The target is a DUF306 domain-containing protein from Paraprevotella, and the sequence shown may be just one domain of it.

Target sequence: MMKRACLMAALMAATAFITIGCQNDTESRIAGIYEHPALPGQTFEFHADHTFMNTTGAGTMDCIIKHPGTWKVDGDSLIIANDIQNTTYEFGDSITEENKTLVKELFERMAQKRPERTAFKIIDVDEKMLSLEKNGQITTYVRTDSLNR

The binder is a 72-residue minibinder with three helices.

Starting design: EEEEEEESSEDYQEKIRKKAKKLAKKLLKRLGVKDDDNKDALKQLYKILVNQIQAFGMDDDALEDLLEDADE

Here is the predicted structure of the unmutated complex.
Amino acid sequence: MMKRACLMAALMAATAFITIGCQNDTESRIAGIYEHPALPGQTFEFHADHTFMNTTGAGTMDCIIKHPGTWKVDGDSLIIANDIQNTTYEFGDSITEENKTLVKELFERMAQKRPERTAFKIIDVDEKMLSLEKNGQITTYVRTDSLNR
Amino acid sequence: EEEEEEESSEDYQEKIRKKAKKLAKKLLKRLGVKDDDNKDALKQLYKILVNQIQAFGMDDDALEDLLEDADE
């Protein structure tokens, strides 16, 4: 009786390890920095500690917007929990005060129209790219972090 | 058909850019920004919109709703 209960507990623990290992492997493959295929300076950062950062305008724009959050993999889904309240804006000298207001108004409106969580279907991931599907549209982001070293 | 996927991906991104540009124009008009410098603002704003649409995962319905709100 007690030996069988210990065996059952060991089996359950081993099963949990296998499940955790599969999710960690997928998350390890995804973790990295990716750039939008057509918009330089638009990046997704999926950090190993499960923090997320989206950056737009890095490099050539007079406006840099950083949108933090967290991310995880759940099955075939990449789930981003958006922390909209901690969005930061950095404006250069070329942007007008009217356009600063426009940018902030836009982001507030967009936040009102989206859920706090965004789910993508993971189509593929390798050392060069991450392909995500949302609403029937597939976008293939290009990995730009340490794997290109 | 294989060409469709490659062409579809480029077509999708161009579609998003066009919708983002249209949205930026509508929001500039709604906020009363009618300066001759609107072209630079629209360019910067559309890049921001494309990034945010994809980062937030907005679907076509949410994007069309945002465009309709901007029309008012």

The site spans a helical stretch of the target, bearing L102, L106, F107, R109, M110 and K113, and neighbouring strands and loops that include Q42, N54, T56 and M61. The binder's second helix reaches both parts, while its first and third lie against the helical stretch. Every structure and binding outcome here comes from computation, not measurement. Each mutant is made from the working design, the best so far, and compared with it.

Q: What happens when the binder takes A to L at position 41, Q to L at position 52 and M to F at position 58?

A: The mutant ranks about the same, and the starting design stays. Binder Q52, in the second helix, originally hydrogen-bonds to target N54 and rests on F107 and M110, while A41 and M58 only graze the target. The mutant cannot be placed reliably, so it reveals little about any one swap.

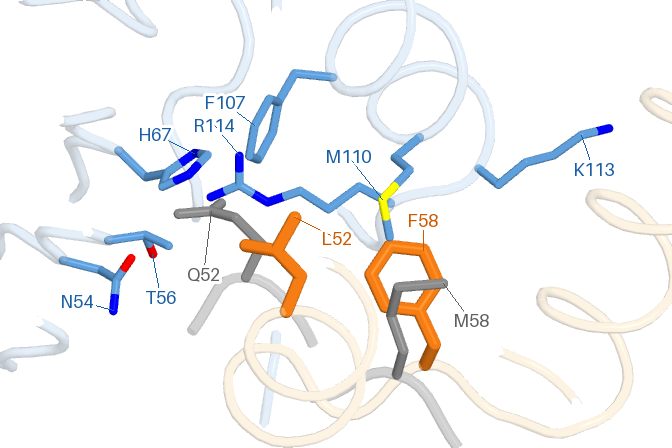
Q to L at position 52 and M to F at position 58 near target N54, F107, M110 and R114, with old side chains gray, new ones orange and target residues blue. Each close-up shows one of several predicted models, with close polar atoms joined by dashes; some don't hold up in repeat predictions, and the text doesn't count them.

Q: What does I to W at position 48 do?

A: Computed binding barely changes, and the swap is not kept. In the second helix, I48 lies against target T56 and F107. Tryptophan keeps both, reaches I65 and adds a hydrogen bond to T56. But the binder shifts, and its L28 and L45 leave target L102, so gains and losses may cancel.

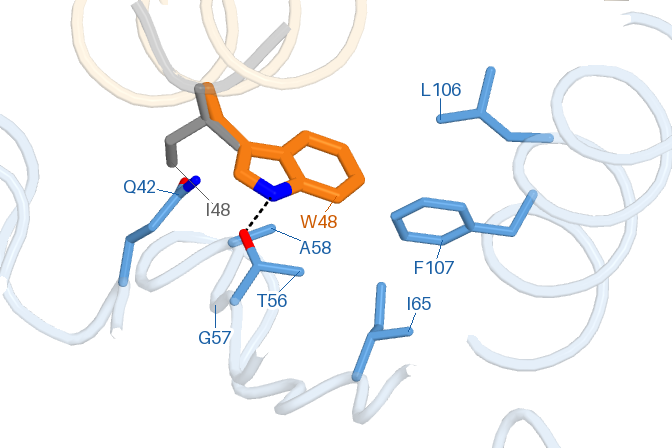
I to W at position 48 near target T56, I65 and F107, with the old binder overlaid on the new pose.

Q: How about E to R at position 5, K to Y at position 47 and V to L at position 50?

A: This is a better predicted binder, and it becomes the working design. Where K47 of the second helix only brushes target L39, tyrosine settles against it, offering a broad ring to a hydrophobic side chain. Positions 5 and 50 make no steady contact before or after. The tyrosine is a plausible contributor, but the pose also moves and no swap is isolated.

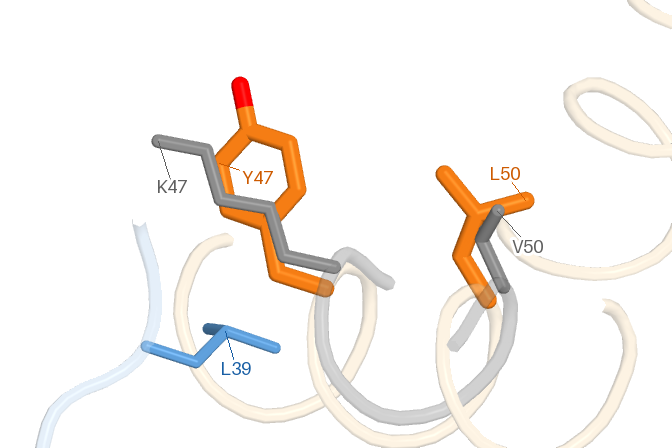
K to Y at position 47 and V to L at position 50 with target L39, the old binder overlaid on the new pose.

Q: What follows from F to Y at position 56 and D to A at position 69?

A: The modelled interaction is about as strong as before, so neither swap is adopted. Binder F56, late in the second helix, touches target N54, N82 and R114, with a backbone hydrogen bond to T118. Tyrosine instead rests on H67 and R114. In the third helix, A69 still touches target R109 but cannot form the aspartate's salt bridge. Together, these changes appear tolerated.

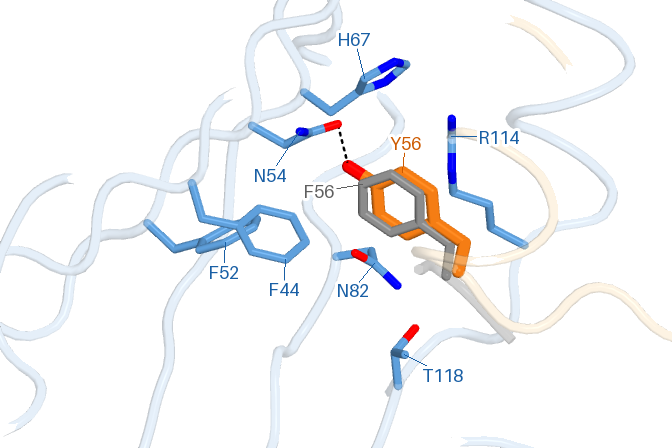
F to Y at position 56 among target N54, H67, N82, R114 and T118.

Q: How does the binder fare with R to E at position 30, L to M at position 49 and A to S at position 62?

A: Computed binding goes down, and the swaps are dropped. In the working design, binder R30 leans on target L102, L49 on M110 and A62 on K113, one from each helix. The mutant reverses a charge, substitutes a more flexible chain and adds a hydroxyl. With no dependable pose, the cause remains open.

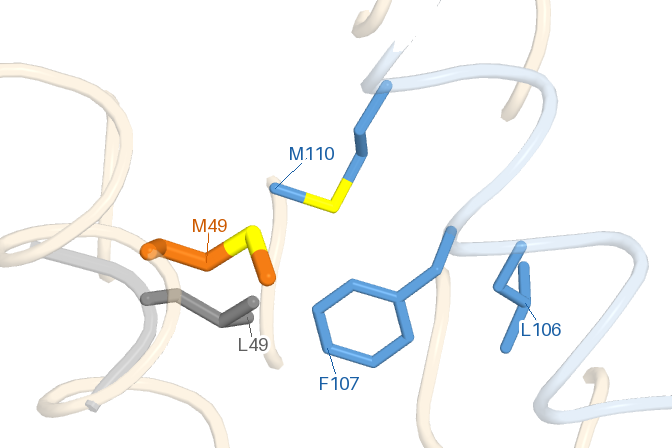
L to M at position 49 beside target L106, F107 and M110.

Q: What does Q to L at position 52 do alone?

A: The mutant is predicted to bind far more tightly and takes over as the working design. Binder Q52 hydrogen-bonds to target N54, T56 and R114. Leucine gives up those bonds and nestles against F107 and M110 as the pose shifts. Burying an amide means stripping away its water, so a nonpolar chain probably suits this hydrophobic patch better. The same swap brought no gain alongside the changes at 41 and 58, which may have masked it.

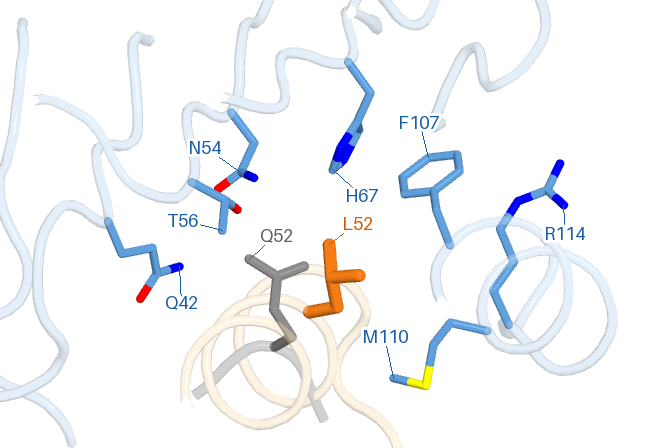
Q to L at position 52 among target N54, T56, F107, M110 and R114.

Q: What comes of S to K at position 9, F to Q at position 56 and A to E at position 70?

A: The result is a much poorer predicted binder and is set aside. Binder F56 now fills a pocket of target H67, N82, I84, F107, M110, A111 and R114. Glutamine hydrogen-bonds to N54 and R114 but loses most of that packing, the likeliest cause. However, K9 also forfeits the serine's hydrogen bond to the target's G136 backbone. Position 70 stays peripheral.

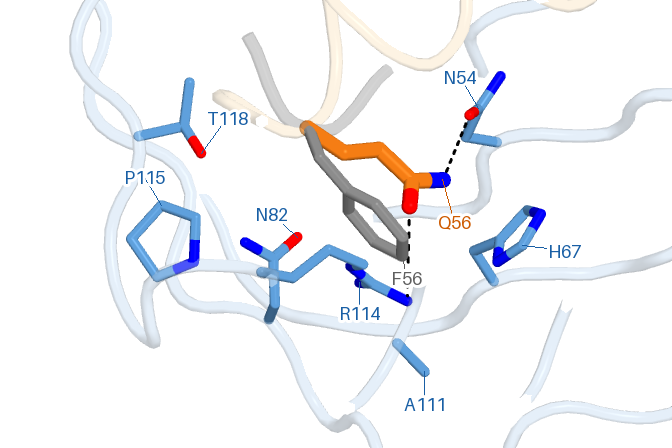
F to Q at position 56 near target N54, H67, N82 and R114.

Q: And M to F at position 58 by itself?

A: Computed binding falls sharply, so methionine stays. From the loop after the second helix, M58 lies on target M110 and K113. Phenylalanine adds R114 and P115, but binder Q54 loses its hydrogen bond to target Y141 and binder F56 leaves target N82. In this design, the rigid ring may gain contacts by unsettling its neighbours.

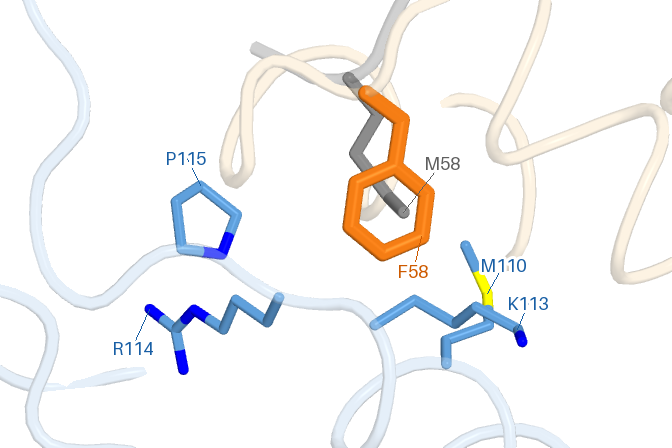
M to F at position 58 against target M110, K113, R114 and P115.

Q: What is the effect of L to Q at position 31 and D to S at position 59?

A: The modelled interaction gets stronger, and both swaps carry forward. Glutamine in the first helix rests on target L102 just as leucine does, and loop position 59 only skims target N135 either way. Binder M58 gains contact with target R114, but the contacts offer no clear explanation.

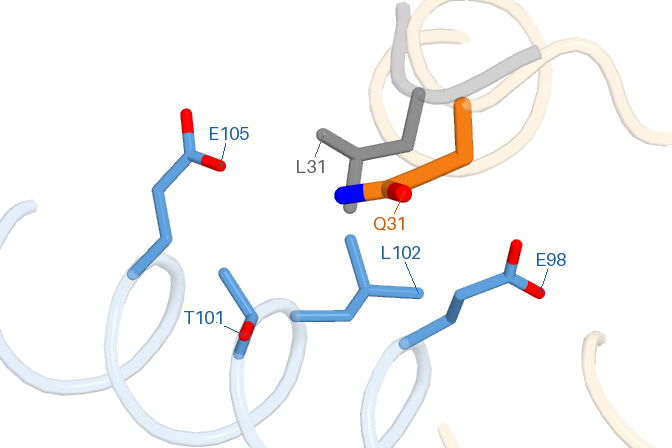
L to Q at position 31 near target E98, L102 and E105.

Q: What about Q to F at position 44, L to A at position 50 and L to Y at position 66?

A: This mutant ranks far lower and is discarded. Beforehand, binder Q44 touches target T60 and M61 and hydrogen-bonds to the T60 backbone, L50 meets target L39, and L66 lies across target R109, M110 and K113. The new rings could crowd the interface and alanine could leave a gap, but no reliable pose emerges to check this.

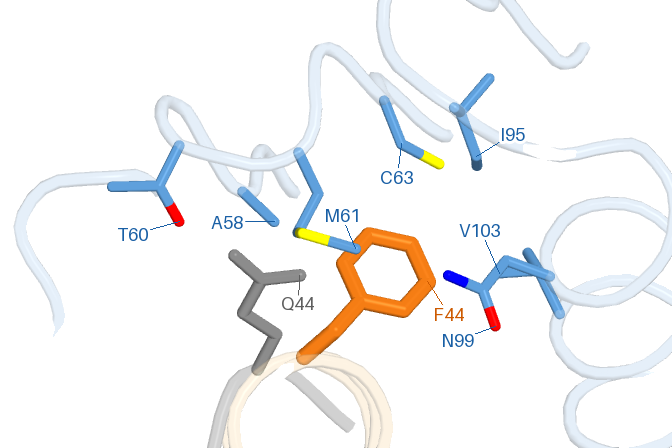
Q to F at position 44 near target A58, T60 and M61.

Q: What does L to W at position 66 do?

A: Predicted binding is much weaker, and leucine is retained. Tryptophan in the third helix keeps target M110 and K113 but loses R109. Binder L27 also leaves target R109, and binder L49 leaves M110. Leucine fits against methionine and the hydrocarbon stems of the charged residues, whereas the bulky indole seems to push the surrounding helices off them.

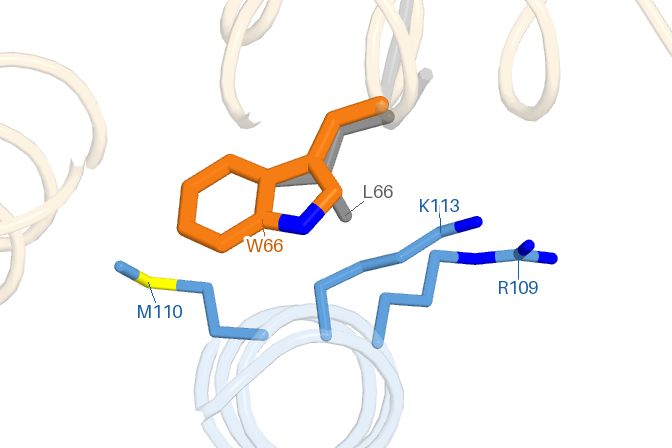
L to W at position 66 beside target R109, M110 and K113.

Q: What happens with L to R at position 27, L to Y at position 28 and L to Q at position 66?

A: Computed binding drops steeply, and the working design stands. Binder L27 lies on target L106 and R109, and L28 on L102. In the shifted pose, R27 touches L102 instead, Y28 has no steady partner, and Q66 trades its packing for a hydrogen bond to target R109. Losing this nonpolar cover probably matters, though the swaps cannot be separated.

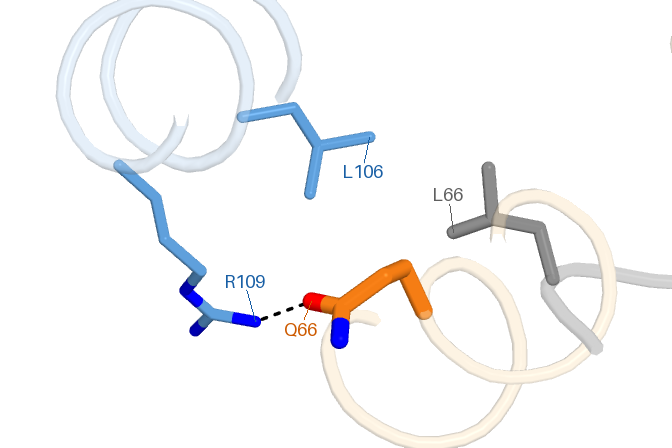
L to Q at position 66 near target L106 and R109, with the old binder overlaid on the new pose.

Q: How do V to I at position 33 and Q to G at position 44 turn out?

A: The mutant ranks higher and is the new working design. Loop residue I33 just reaches target E98, N99 and L102, whereas valine has no steady contact. Glycine in the second helix gives up the glutamine's hold on target T60 and M61, but binder D40 now meets T60 and forms a backbone hydrogen bond with it. Removing a side chain may let the helix sit closer, although either swap could be responsible.

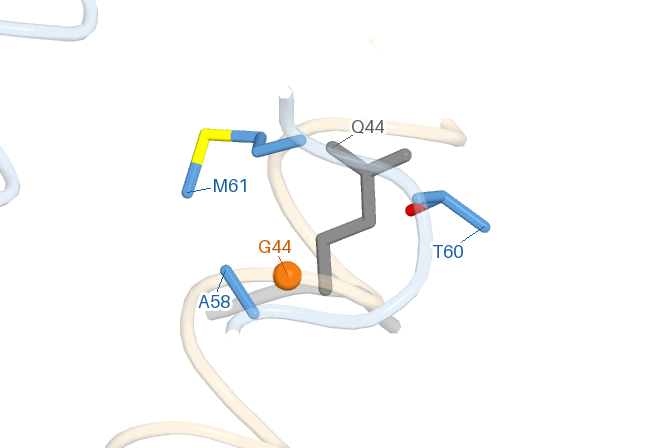
Q to G at position 44 beside target A58, T60 and M61.

Q: What results from I to K at position 53 and F to A at position 56?

A: The modelled interaction gets much weaker, and both swaps are dropped. Binder I53 only grazes target M110, and lysine finds no steady partner. A56 keeps target R114 and the backbone hydrogen bond to T118 but vacates the rest of the pocket. As with glutamine here, the missing ring is the main suspect.

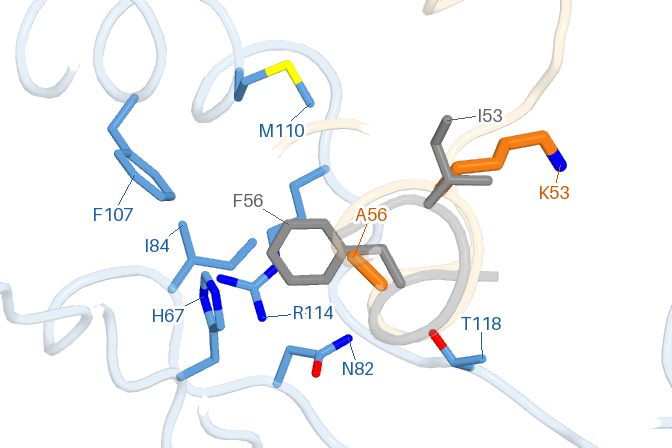
F to A at position 56 and I to K at position 53 near target H67, I84, F107, M110 and R114.

Q: What about N to Q at position 51, M to F at position 58 and E to Q at position 72?

A: Predicted binding holds roughly level, and the working design is unchanged. In the second helix, Q51 keeps the asparagine's contacts with target Q42 and T56, reaches L39 and hydrogen-bonds to the G57 backbone. Binder F58 again adds target R114 and P115, while position 72 makes no steady contact. Q51 may offset the ring's earlier cost, or the updated design may accommodate it better.

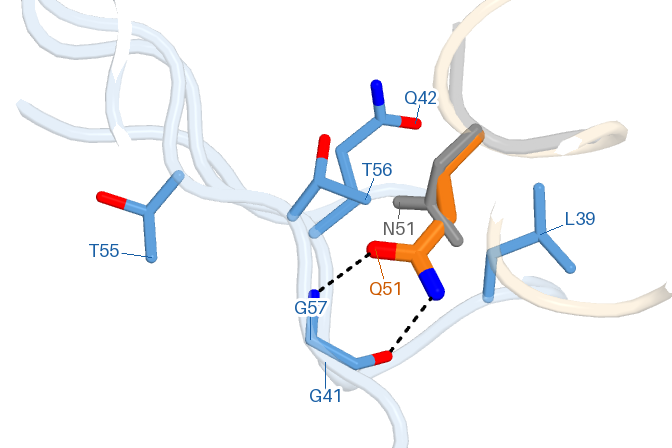
N to Q at position 51 near target L39, Q42, T56 and G57.

Q: How does the binder respond to L to I at position 52 and A to F at position 62?

A: It is predicted to bind far more weakly, so neither swap survives. Binder I52 keeps target F107 and M110 but loses T56. In the third helix, F62 presses on target M110 and K113, where alanine hardly reaches K113. Binder L45 and I48 both leave target V103. Isoleucine's branching near the backbone, the added ring, or both may disturb the fit.

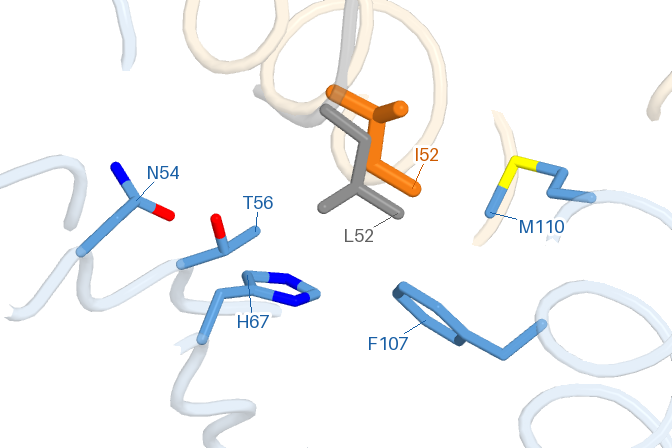
L to I at position 52 among target T56, F107 and M110.

Q: What does L to Q at position 27 do?

A: Computed binding goes down heavily, and leucine stays. Glutamine in the first helix still touches target L106 but loses R109, and farther away binder F56 leaves target I84. An amide is probably a poor cover for L106 and the arginine's stem, consistent with the decline in the mutant carrying R27.

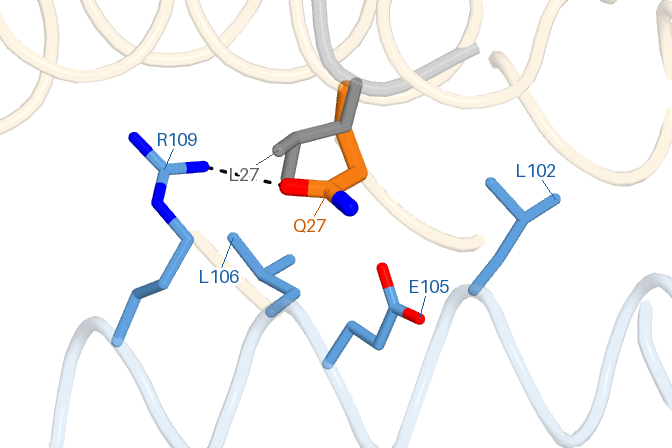
L to Q at position 27 near target L106 and R109.

The best design overall ranks far higher than the start and has a confidently predicted interface. It carries R5, Q31, I33, G44, Y47, L50, L52 and S59.

Final design: EEEEREESSEDYQEKIRKKAKKLAKKLLKRQGIKDDDNKDALKGLYYILLNLIQAFGMSDDALEDLLEDADE

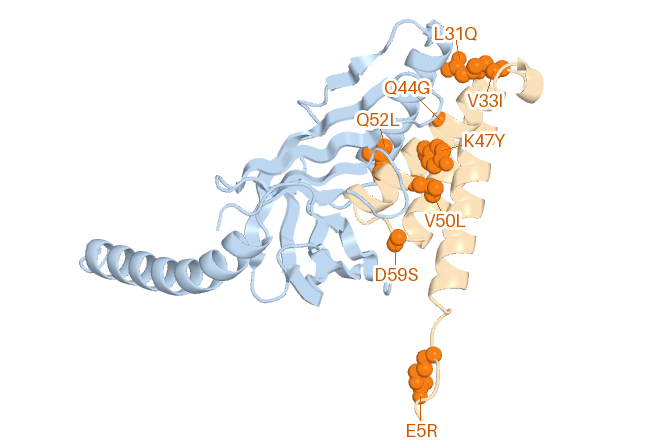
The final complex, with the target pale blue, the binder pale orange and side chains that differ from the start as orange spheres.

The predictions favor a closely fitted hydrophobic core on this target. Single swaps support leucine at binder position 52 against target F107 and M110, at 27 against L106 and R109, and at 66 across R109, M110 and K113. They also favor flexible methionine at 58, though phenylalanine there is tolerated in combination. Combined swaps suggest an aromatic ring at binder position 56 for the pocket around target H67, I84 and R114, tyrosine at 47 for target L39, and a very small residue at 44 near target T60.

Binder L45, I48 and L49 complete the modelled core. Polar contacts line its edge, including binder Q54 with target T139 and Y141, and binder D69 with target K113. The predictions argue against polar side chains at 27 and 52, losing the ring at 56, and large rings at 66. Extra contacts or hydrogen bonds at one position offer little when the surrounding packing suffers.